Biochemist: How does a binder grip a mostly helical surface where small alanines and greasy side chains lie among polar and charged groups? That is the problem posed by our target, a secreted protein from the fungal group Leotiomyceta.

The target sequence is: MNTLSLIILFFGAAMADIHHNCGCTVRGTYRQDLGQAACALWGSNQPHTHWDGYSCVDKGYGRGIDGAPWETTCKQAWDINFGGNRDDAWGKCWH

The starting design, an 87-residue minibinder, is: QKNFFEELFEKAAKAEDDEEFNAFADSLSQNTVNLLQFFVLGKTANLIKAGKTKSKEYKEYAKVSELFIKYDPKFKKFKERFMRYLQ

This is the structural model for those sequences.
């Protein structure tokens, strides 16, 4: 039954939370200043990413921004640059 | 293809003394300086995690980091906070 196993694996890969655009929120509010700092930190090891004025962008063929480590990056930048509580910061990604 | 901050870093790393570095940093907006500092911190952390602390690349990032500490004293505190996440 290749279709069931492939569907589960393929659907699981699609749920790996890979996105082309990401930013950060703090207590539900989208914060471009935090996202910009997170994007600079992210881009230190993801050289095809850039800040487009609103979000961190990776639209390269066959790749994107993994939402889970992106969210961790938002939390780190919130603590480091803003002195904030990590539990208040979250990632927000879309296509 | 190069990240914009990777290009800025290369210019910063060419500075031969504090005067050249300070002139380069002064040519940038404060926001750009802050973002470059974060890029430098992220790169340094990744090289540490990769076990490349004796590499030429790491030594260049460490040099620029020390120049930023002298240029912008707040950067030392940012670095200390960031290094907590490497533990």
């Amino acid at each position: 039954m290749n279709t069931l196993s492939l569907i589960i694996l393929f659907f699981g890969a699609a749920m790996a939370d890979i996105h082309h655009n990401c930013g950060c929120t703090v207590r539900g509010t989208y914060r471009q200043d935090l996202g910009q700092a997170a994007c600079a930190l992210w881009g230190s090891n993801q050289p095809h990413t850039h800040w487009d004025g609103y979000s961190c962008v990776d639209k390269g063929y066959g790749r994107g921004i993994d939402g889970a480590p992106w969210e961790t990056t938002c939390k780190q930048a919130w603590d480091i640059n803003f002195g904030g509580n990590r539990d208040d910061a979250w990632g927000k990604c879309w296509h | 293809q190069k990240n914009f901050f990777e290009e800025l870093f290369e210019k910063a790393a060419k500075a031969e003394d504090d005067e050249e570095f300070n002139a380069f940093a002064d040519s940038l907006s404060q926001n750009t300086v802050n973002l470059l500092q974060f890029f430098v911190l992220g790169k340094t952390a990744n090289l540490i995690k990769a076990g490349k602390t004796k590499s030429k690349e790491y030594k260049e990032y460490a040099k620029v980091s020390e120049l930023f500490i002298k240029y912008d004293p707040k950067f030392k505190k940012f670095k200390e906070r960031f290094m907590r996440y490497l533990q």

Structural biologist: The structures and binding outcomes here are all computed predictions, and none comes from an assay. The binder faces the target mainly through helices 3 and 5, with help from its N-terminal end. Each round makes one mutation in the template, meaning the best binder design so far.

Biochemist: What happens with Leu35Thr, in helix 3?

Structural biologist: It is predicted to bind worse, so the starting design remains the template. Leu35 rests against the target's Gln36, Ala37 and Ala40, while the threonine variant cannot be placed reliably. A shorter, more polar side chain probably covers those alanines poorly.

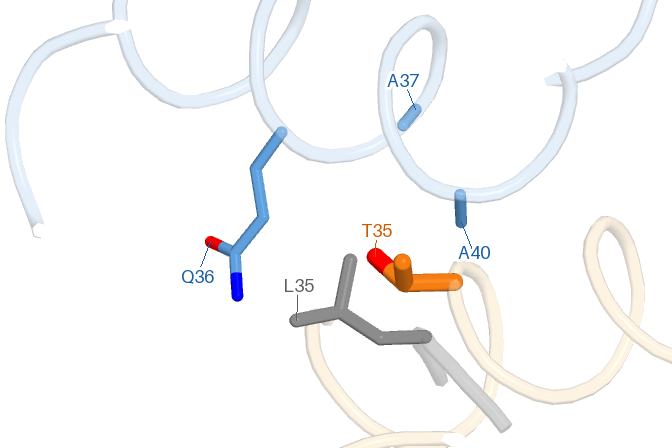
Leu35Thr beside target Gln36, Ala37 and Ala40, with the old side chain gray, the new one orange and target residues blue. Here and below, any dashes link polar atoms that lie close in one sampled model; the text follows the consensus of the predictions, so the two can differ.

Biochemist: And Phe78Lys, in helix 5?

Structural biologist: Computed binding goes up sharply, and this becomes the template. Phenylalanine lies against target Ile80, whereas lysine hydrogen-bonds to target Asn81. The binder's Arg81 loses its hydrogen bond to the backbone of target Ile80. A flexible chain with a polar tip may suit this partly polar spot better than a rigid ring.

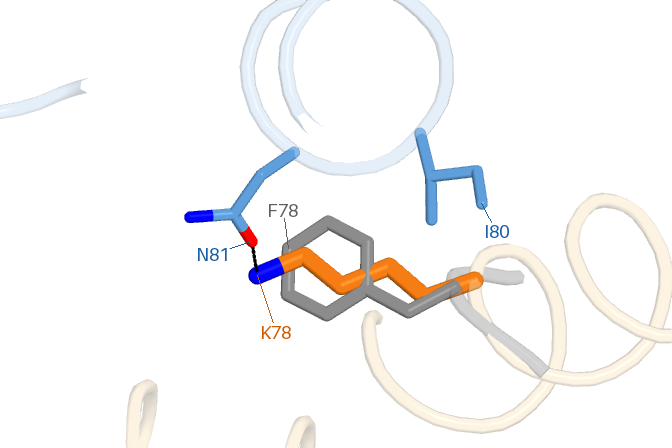
Phe78Lys with target Ile80 and Asn81.

Biochemist: With Lys78 in place, what does Lys43Gln do in helix 3?

Structural biologist: That variant is expected to be a much weaker binder and is dropped. Both side chains touch target Ser44, but the binder's Asn46 no longer rests against target Asn45. That seems a small change for so large an effect.

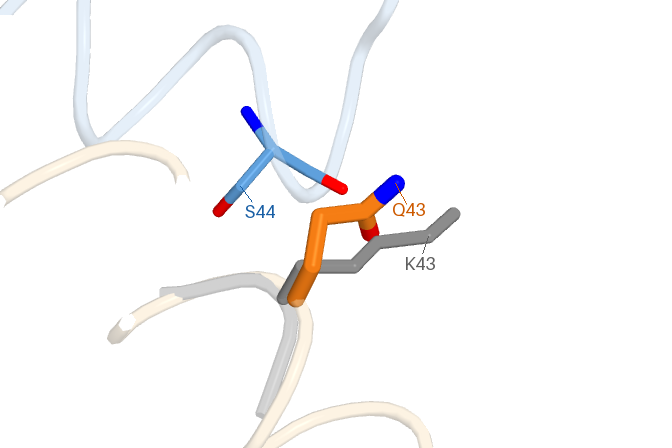
Lys43Gln next to target Ser44.

Biochemist: What about Gly42Leu, next door?

Structural biologist: The predicted effect is strongly negative, so glycine stays. Gly42 only grazes the target's Leu41 and Ser44, and with leucine no dependable bound arrangement emerges. My inference is that helix 3 passes too close to the target here to fit a bulky side chain.

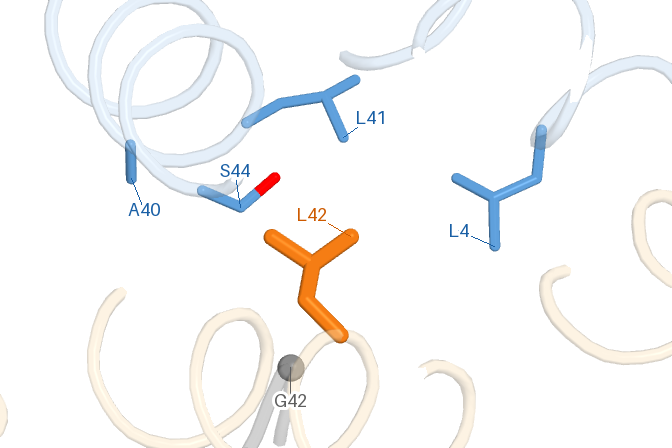
Gly42Leu among target Leu4, Ala40, Leu41 and Ser44.

Biochemist: How does Tyr85Glu fare, in helix 5?

Structural biologist: Computed binding is about the same, and the template keeps tyrosine. Tyr85 lies against the target's Gln76, Asp79, Ile80 and Arg86, hydrogen-bonding to the aspartate and arginine. Glutamate makes a hydrogen bond to target Gln76 and a salt bridge with target Arg86, but brings its negative charge near that of target Asp79. The gains and costs may cancel.

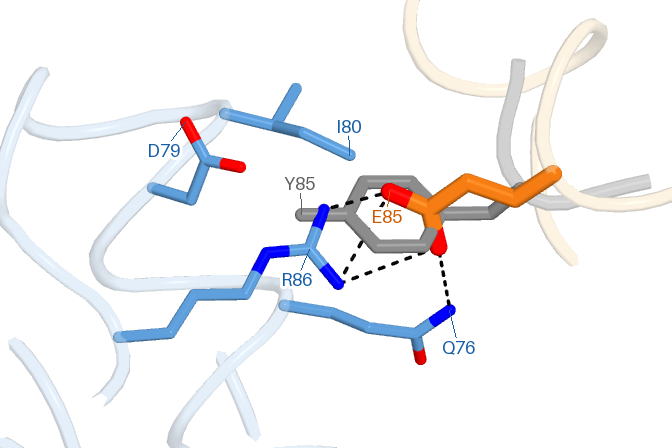
Tyr85Glu with target Gln76, Asp79, Ile80 and Arg86.

Biochemist: Back in helix 3, what comes of Phe38Leu?

Structural biologist: It is a far better predicted binder, so the template now carries Leu38 along with Lys78. Phenylalanine contacts the target's Ala37, Leu41, Ala77 and Ile80; leucine contacts its Ala37, Ile80 and Asn81. The backbone of binder Asn34 gains a hydrogen bond to target Asn81, while Lys78 loses its own. Binder Arg81 also stops packing against target Ile80, and binder Tyr85 against target Asp79. Leucine may let the helix settle more comfortably, which would make fit more important than the extent of contact.

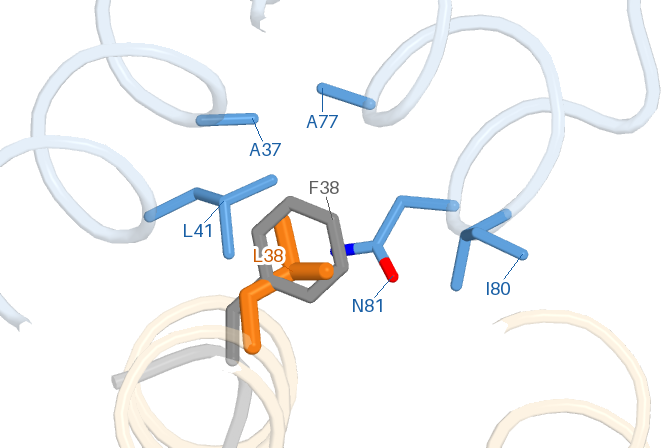
Phe38Leu among target Ala37, Leu41, Ala77, Ile80 and Asn81.

Biochemist: What does Phe82Met do on that template?

Structural biologist: The predicted effect is neutral, and Phe82 stays. From helix 5, either side chain covers the target's Leu41 and Ile80, so methionine appears able to do the same hydrophobic job. Nearby contacts shuffle, with binder Lys78 regaining its hydrogen bond to target Asn81 and binder Asn46 losing one to target Asn45.

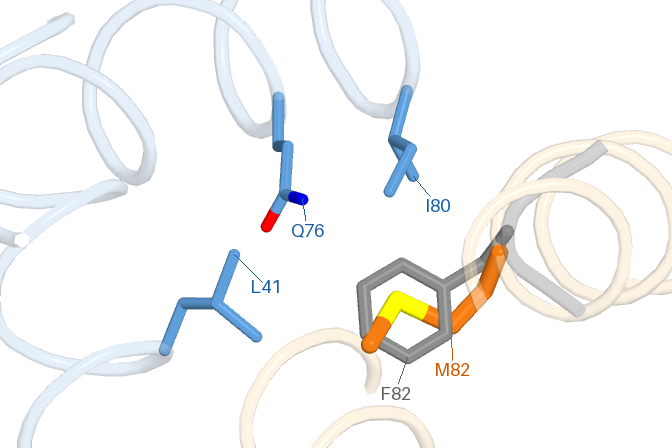
Phe82Met with target Leu41, Gln76 and Ile80.

Biochemist: And Lys43Gln again, now alongside Leu38?

Structural biologist: Once more it is predicted to bind far worse and is discarded. Lysine hardly reaches target Ser44 in this template, while glutamine sits against it. Binder Asn46 again loses its packing against target Asn45. Binder Asn34 loses its backbone bond, and binder Arg81 trades a salt bridge with target Asp79 for a hydrogen bond to the backbone of target Ile80.

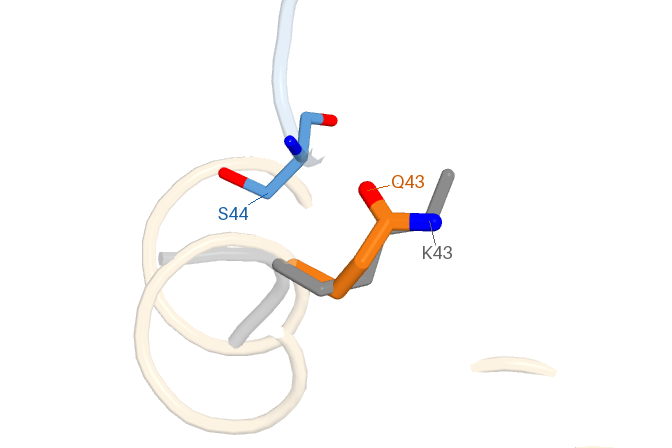
Lys43Gln beside target Ser44.

Biochemist: What about Lys43Ala?

Structural biologist: Predicted binding hardly moves, and the template is unchanged. Alanine, like lysine, only brushes target Ser44, and the other contacts hold. Losing the positive charge therefore cannot by itself explain the glutamine result. Perhaps glutamine engages that serine in a way that unsettles the binder's Asn46.

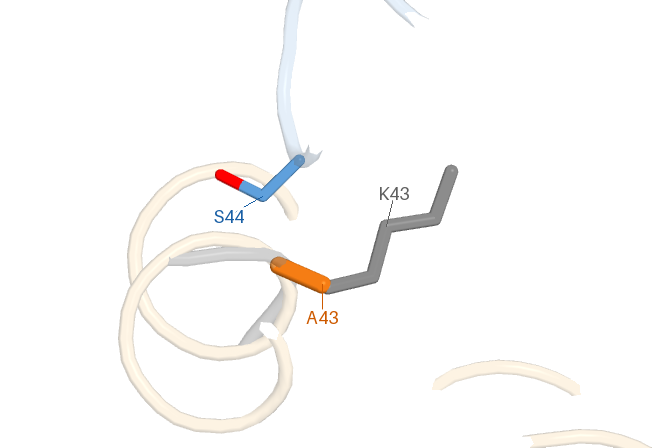
Lys43Ala beside target Ser44.

Biochemist: How does Asn3Asp do, in the N-terminal loop?

Structural biologist: Computed binding goes down, so Asn3 is retained. Asparagine leans on target Pro47 and hydrogen-bonds to the backbone of target Thr49. Aspartate scarcely meets either, and the backbone bond from binder Asn34 also goes. The two side chains are similar in shape, but the amide can donate a hydrogen bond and the carboxylate cannot, which may account for the loss.

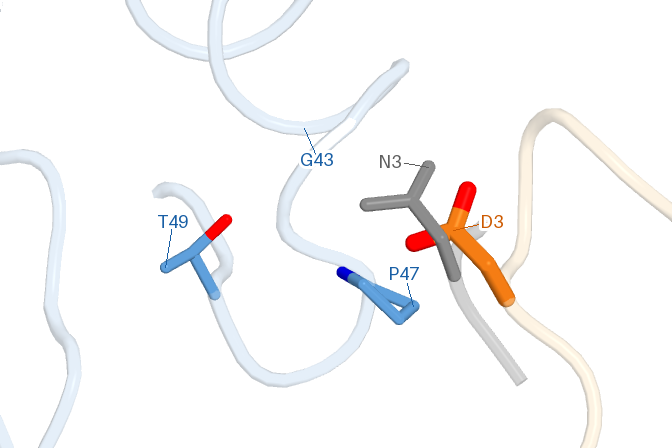
Asn3Asp near target Gly43, Pro47 and Thr49.

Biochemist: Returning to position 78, what follows from Lys78Ile?

Structural biologist: It is expected to bind about equally well, and lysine stays. In this template lysine rests on target Ile80; isoleucine touches both that residue and target Asn81. Among other shifts, binder Leu38 replaces Phe82 against target Leu41. Since isoleucine serves, the earlier gain may owe more to removing the phenyl ring than to adding a charge or hydrogen bond.

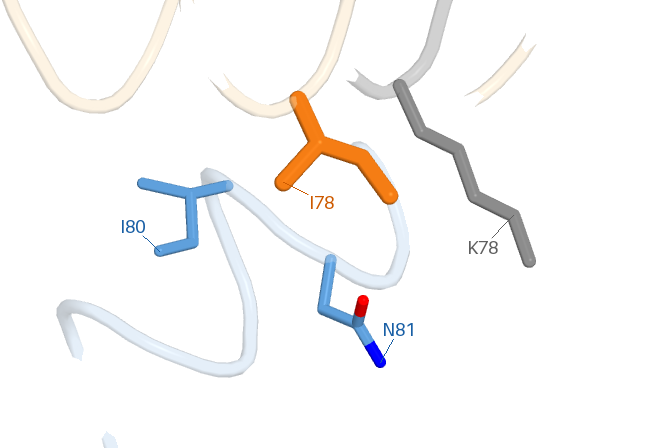
Lys78Ile with target Ile80 and Asn81.

Biochemist: And Asn34Glu, in helix 3?

Structural biologist: Computed binding stays level, so the mutation is not carried forward. Either residue hydrogen-bonds to target Asn81 through its own backbone, which probably explains why the side chain matters little. Binder Leu38 picks up contact with target Leu41, without evident benefit.

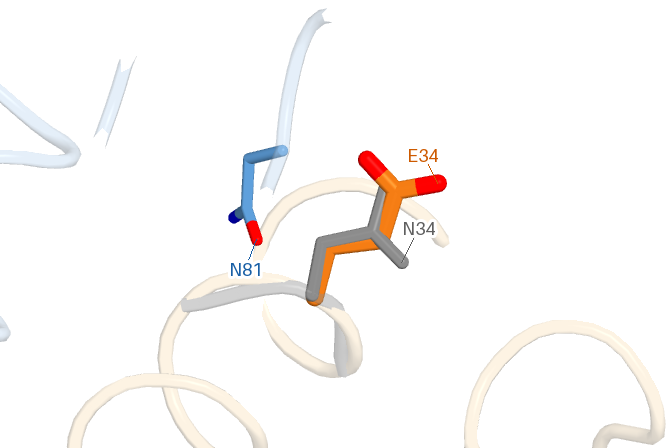
Asn34Glu beside target Asn81.

Biochemist: What does the round with Tyr85Leu show?

Structural biologist: This is a comparable predicted binder, and Tyr85 remains. Leucine still touches target Arg86, but gives up tyrosine's hydrogen bonds and its packing against the target's Gln76 and Ile80. Binder Arg81 gains contact with that isoleucine. Tyrosine's interactions seem to contribute less than their appearance suggests.

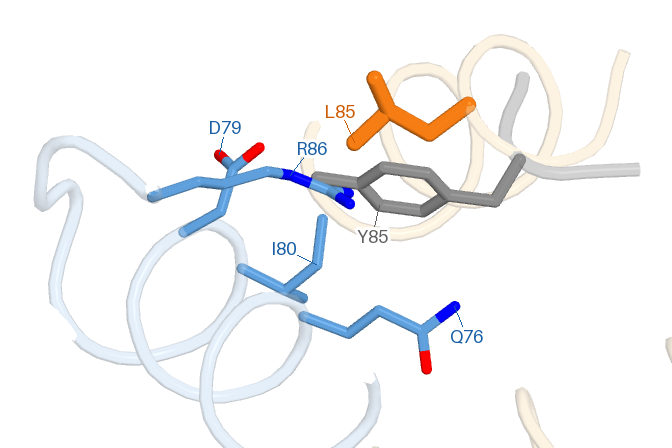
Tyr85Leu with target Gln76, Asp79, Ile80 and Arg86.

Biochemist: What happens with Leu38Ala?

Structural biologist: Computed binding falls steeply, so leucine is kept. Where leucine nestles against the target's Ala37, Ile80 and Asn81, alanine only skims its Ala37, Leu41 and Asn81. The binder's Asn34 and Asn46 lose hydrogen bonds, and its Lys78 comes off target Ile80. Taken with the phenylalanine result, this suggests a space that needs filling, but with a medium-sized side chain.

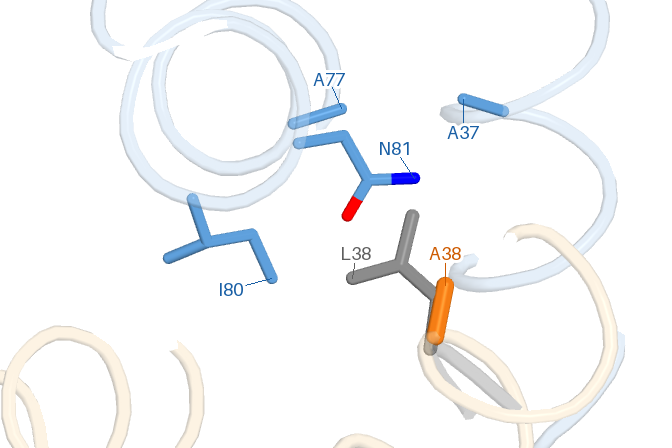
Leu38Ala among target Ala37, Ala77, Ile80 and Asn81.

Biochemist: And Gly42Ser?

Structural biologist: It is a much poorer predicted binder, and the template keeps glycine. Unlike glycine, serine presses against target Leu41 and hydrogen-bonds to its backbone and to target Ser44. Other contacts form too, but binder Leu38 leaves target Ile80, and the binder's Asn34 and Asn46 lose their bonds to target Asn81 and Asn45, respectively. Even a small side chain here may displace the helix, at a cost that new hydrogen bonds do not repay.

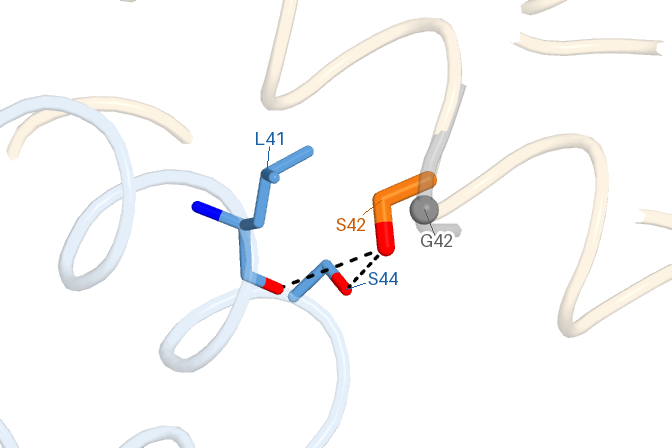
Gly42Ser with target Leu41 and Ser44.

Biochemist: What about Lys2Tyr, in the N-terminal loop?

Structural biologist: Predicted binding is essentially unchanged, so Lys2 stays. Both residues make only glancing contact with target Pro47, and the ring apparently finds little to hold.

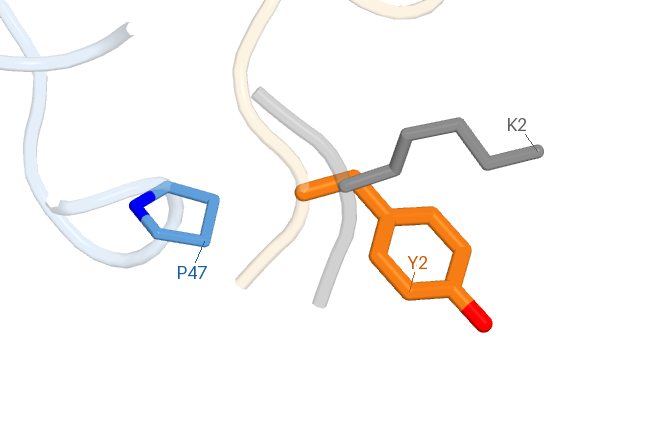
Lys2Tyr near target Pro47.

Biochemist: How does Tyr85Arg compare?

Structural biologist: It is predicted to bind about as well as the template, which stays as it is. In place of tyrosine's hydrogen bonds to the target's Asp79 and Arg86, arginine lies against both, forming a salt bridge with the first while bringing like charge near the second. This mirrors glutamate: either charge meets a partner and a repelling neighbor, plausibly leaving no net gain.

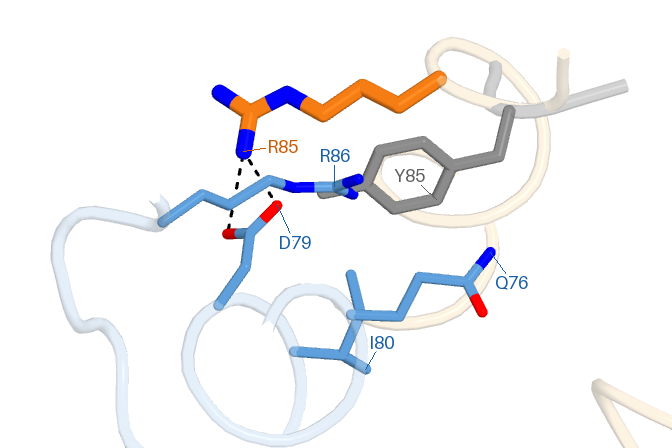
Tyr85Arg with target Gln76, Asp79, Ile80 and Arg86.

Biochemist: Which design ranks highest overall?

Structural biologist: The Phe78Lys/Phe38Leu variant, which is expected to be a far stronger binder than the starting design and has a confidently predicted interface.

Its sequence is: QKNFFEELFEKAAKAEDDEEFNAFADSLSQNTVNLLQLFVLGKTANLIKAGKTKSKEYKEYAKVSELFIKYDPKFKKKKERFMRYLQ

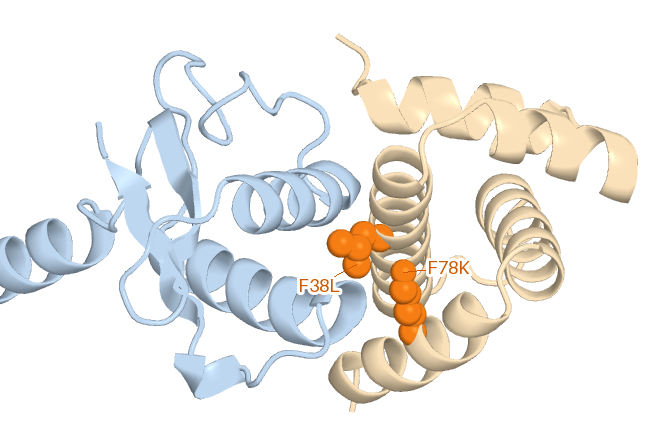
The whole final complex, with the target pale blue, the binder pale orange and the changed side chains, Leu38 and Lys78, as orange spheres.

Biochemist: So what does this target want from a binder?

Structural biologist: The predictions favor a closely fitted hydrophobic center over the target's Ala37, Ala40, Leu41 and Ile80. On the binder, that means leucine at 35, leucine rather than phenylalanine or alanine at 38, and phenylalanine or methionine at 82. They favor glycine at 42, apparently to allow a close approach, and lysine over phenylalanine at 78, with isoleucine a comparable alternative.

Around that center, the favored design has Asn3 bonding to the backbone of target Thr49, and Asn46, never itself varied, meeting the target's Ser44 and Asn45. Binder positions 2, 34 and 85 tolerate the replacements tried, and 43 accepts lysine or alanine. The predictions argue against threonine at 35, aspartate at 3, glutamine at 43, and leucine or serine at 42, even where the new side chain adds contacts.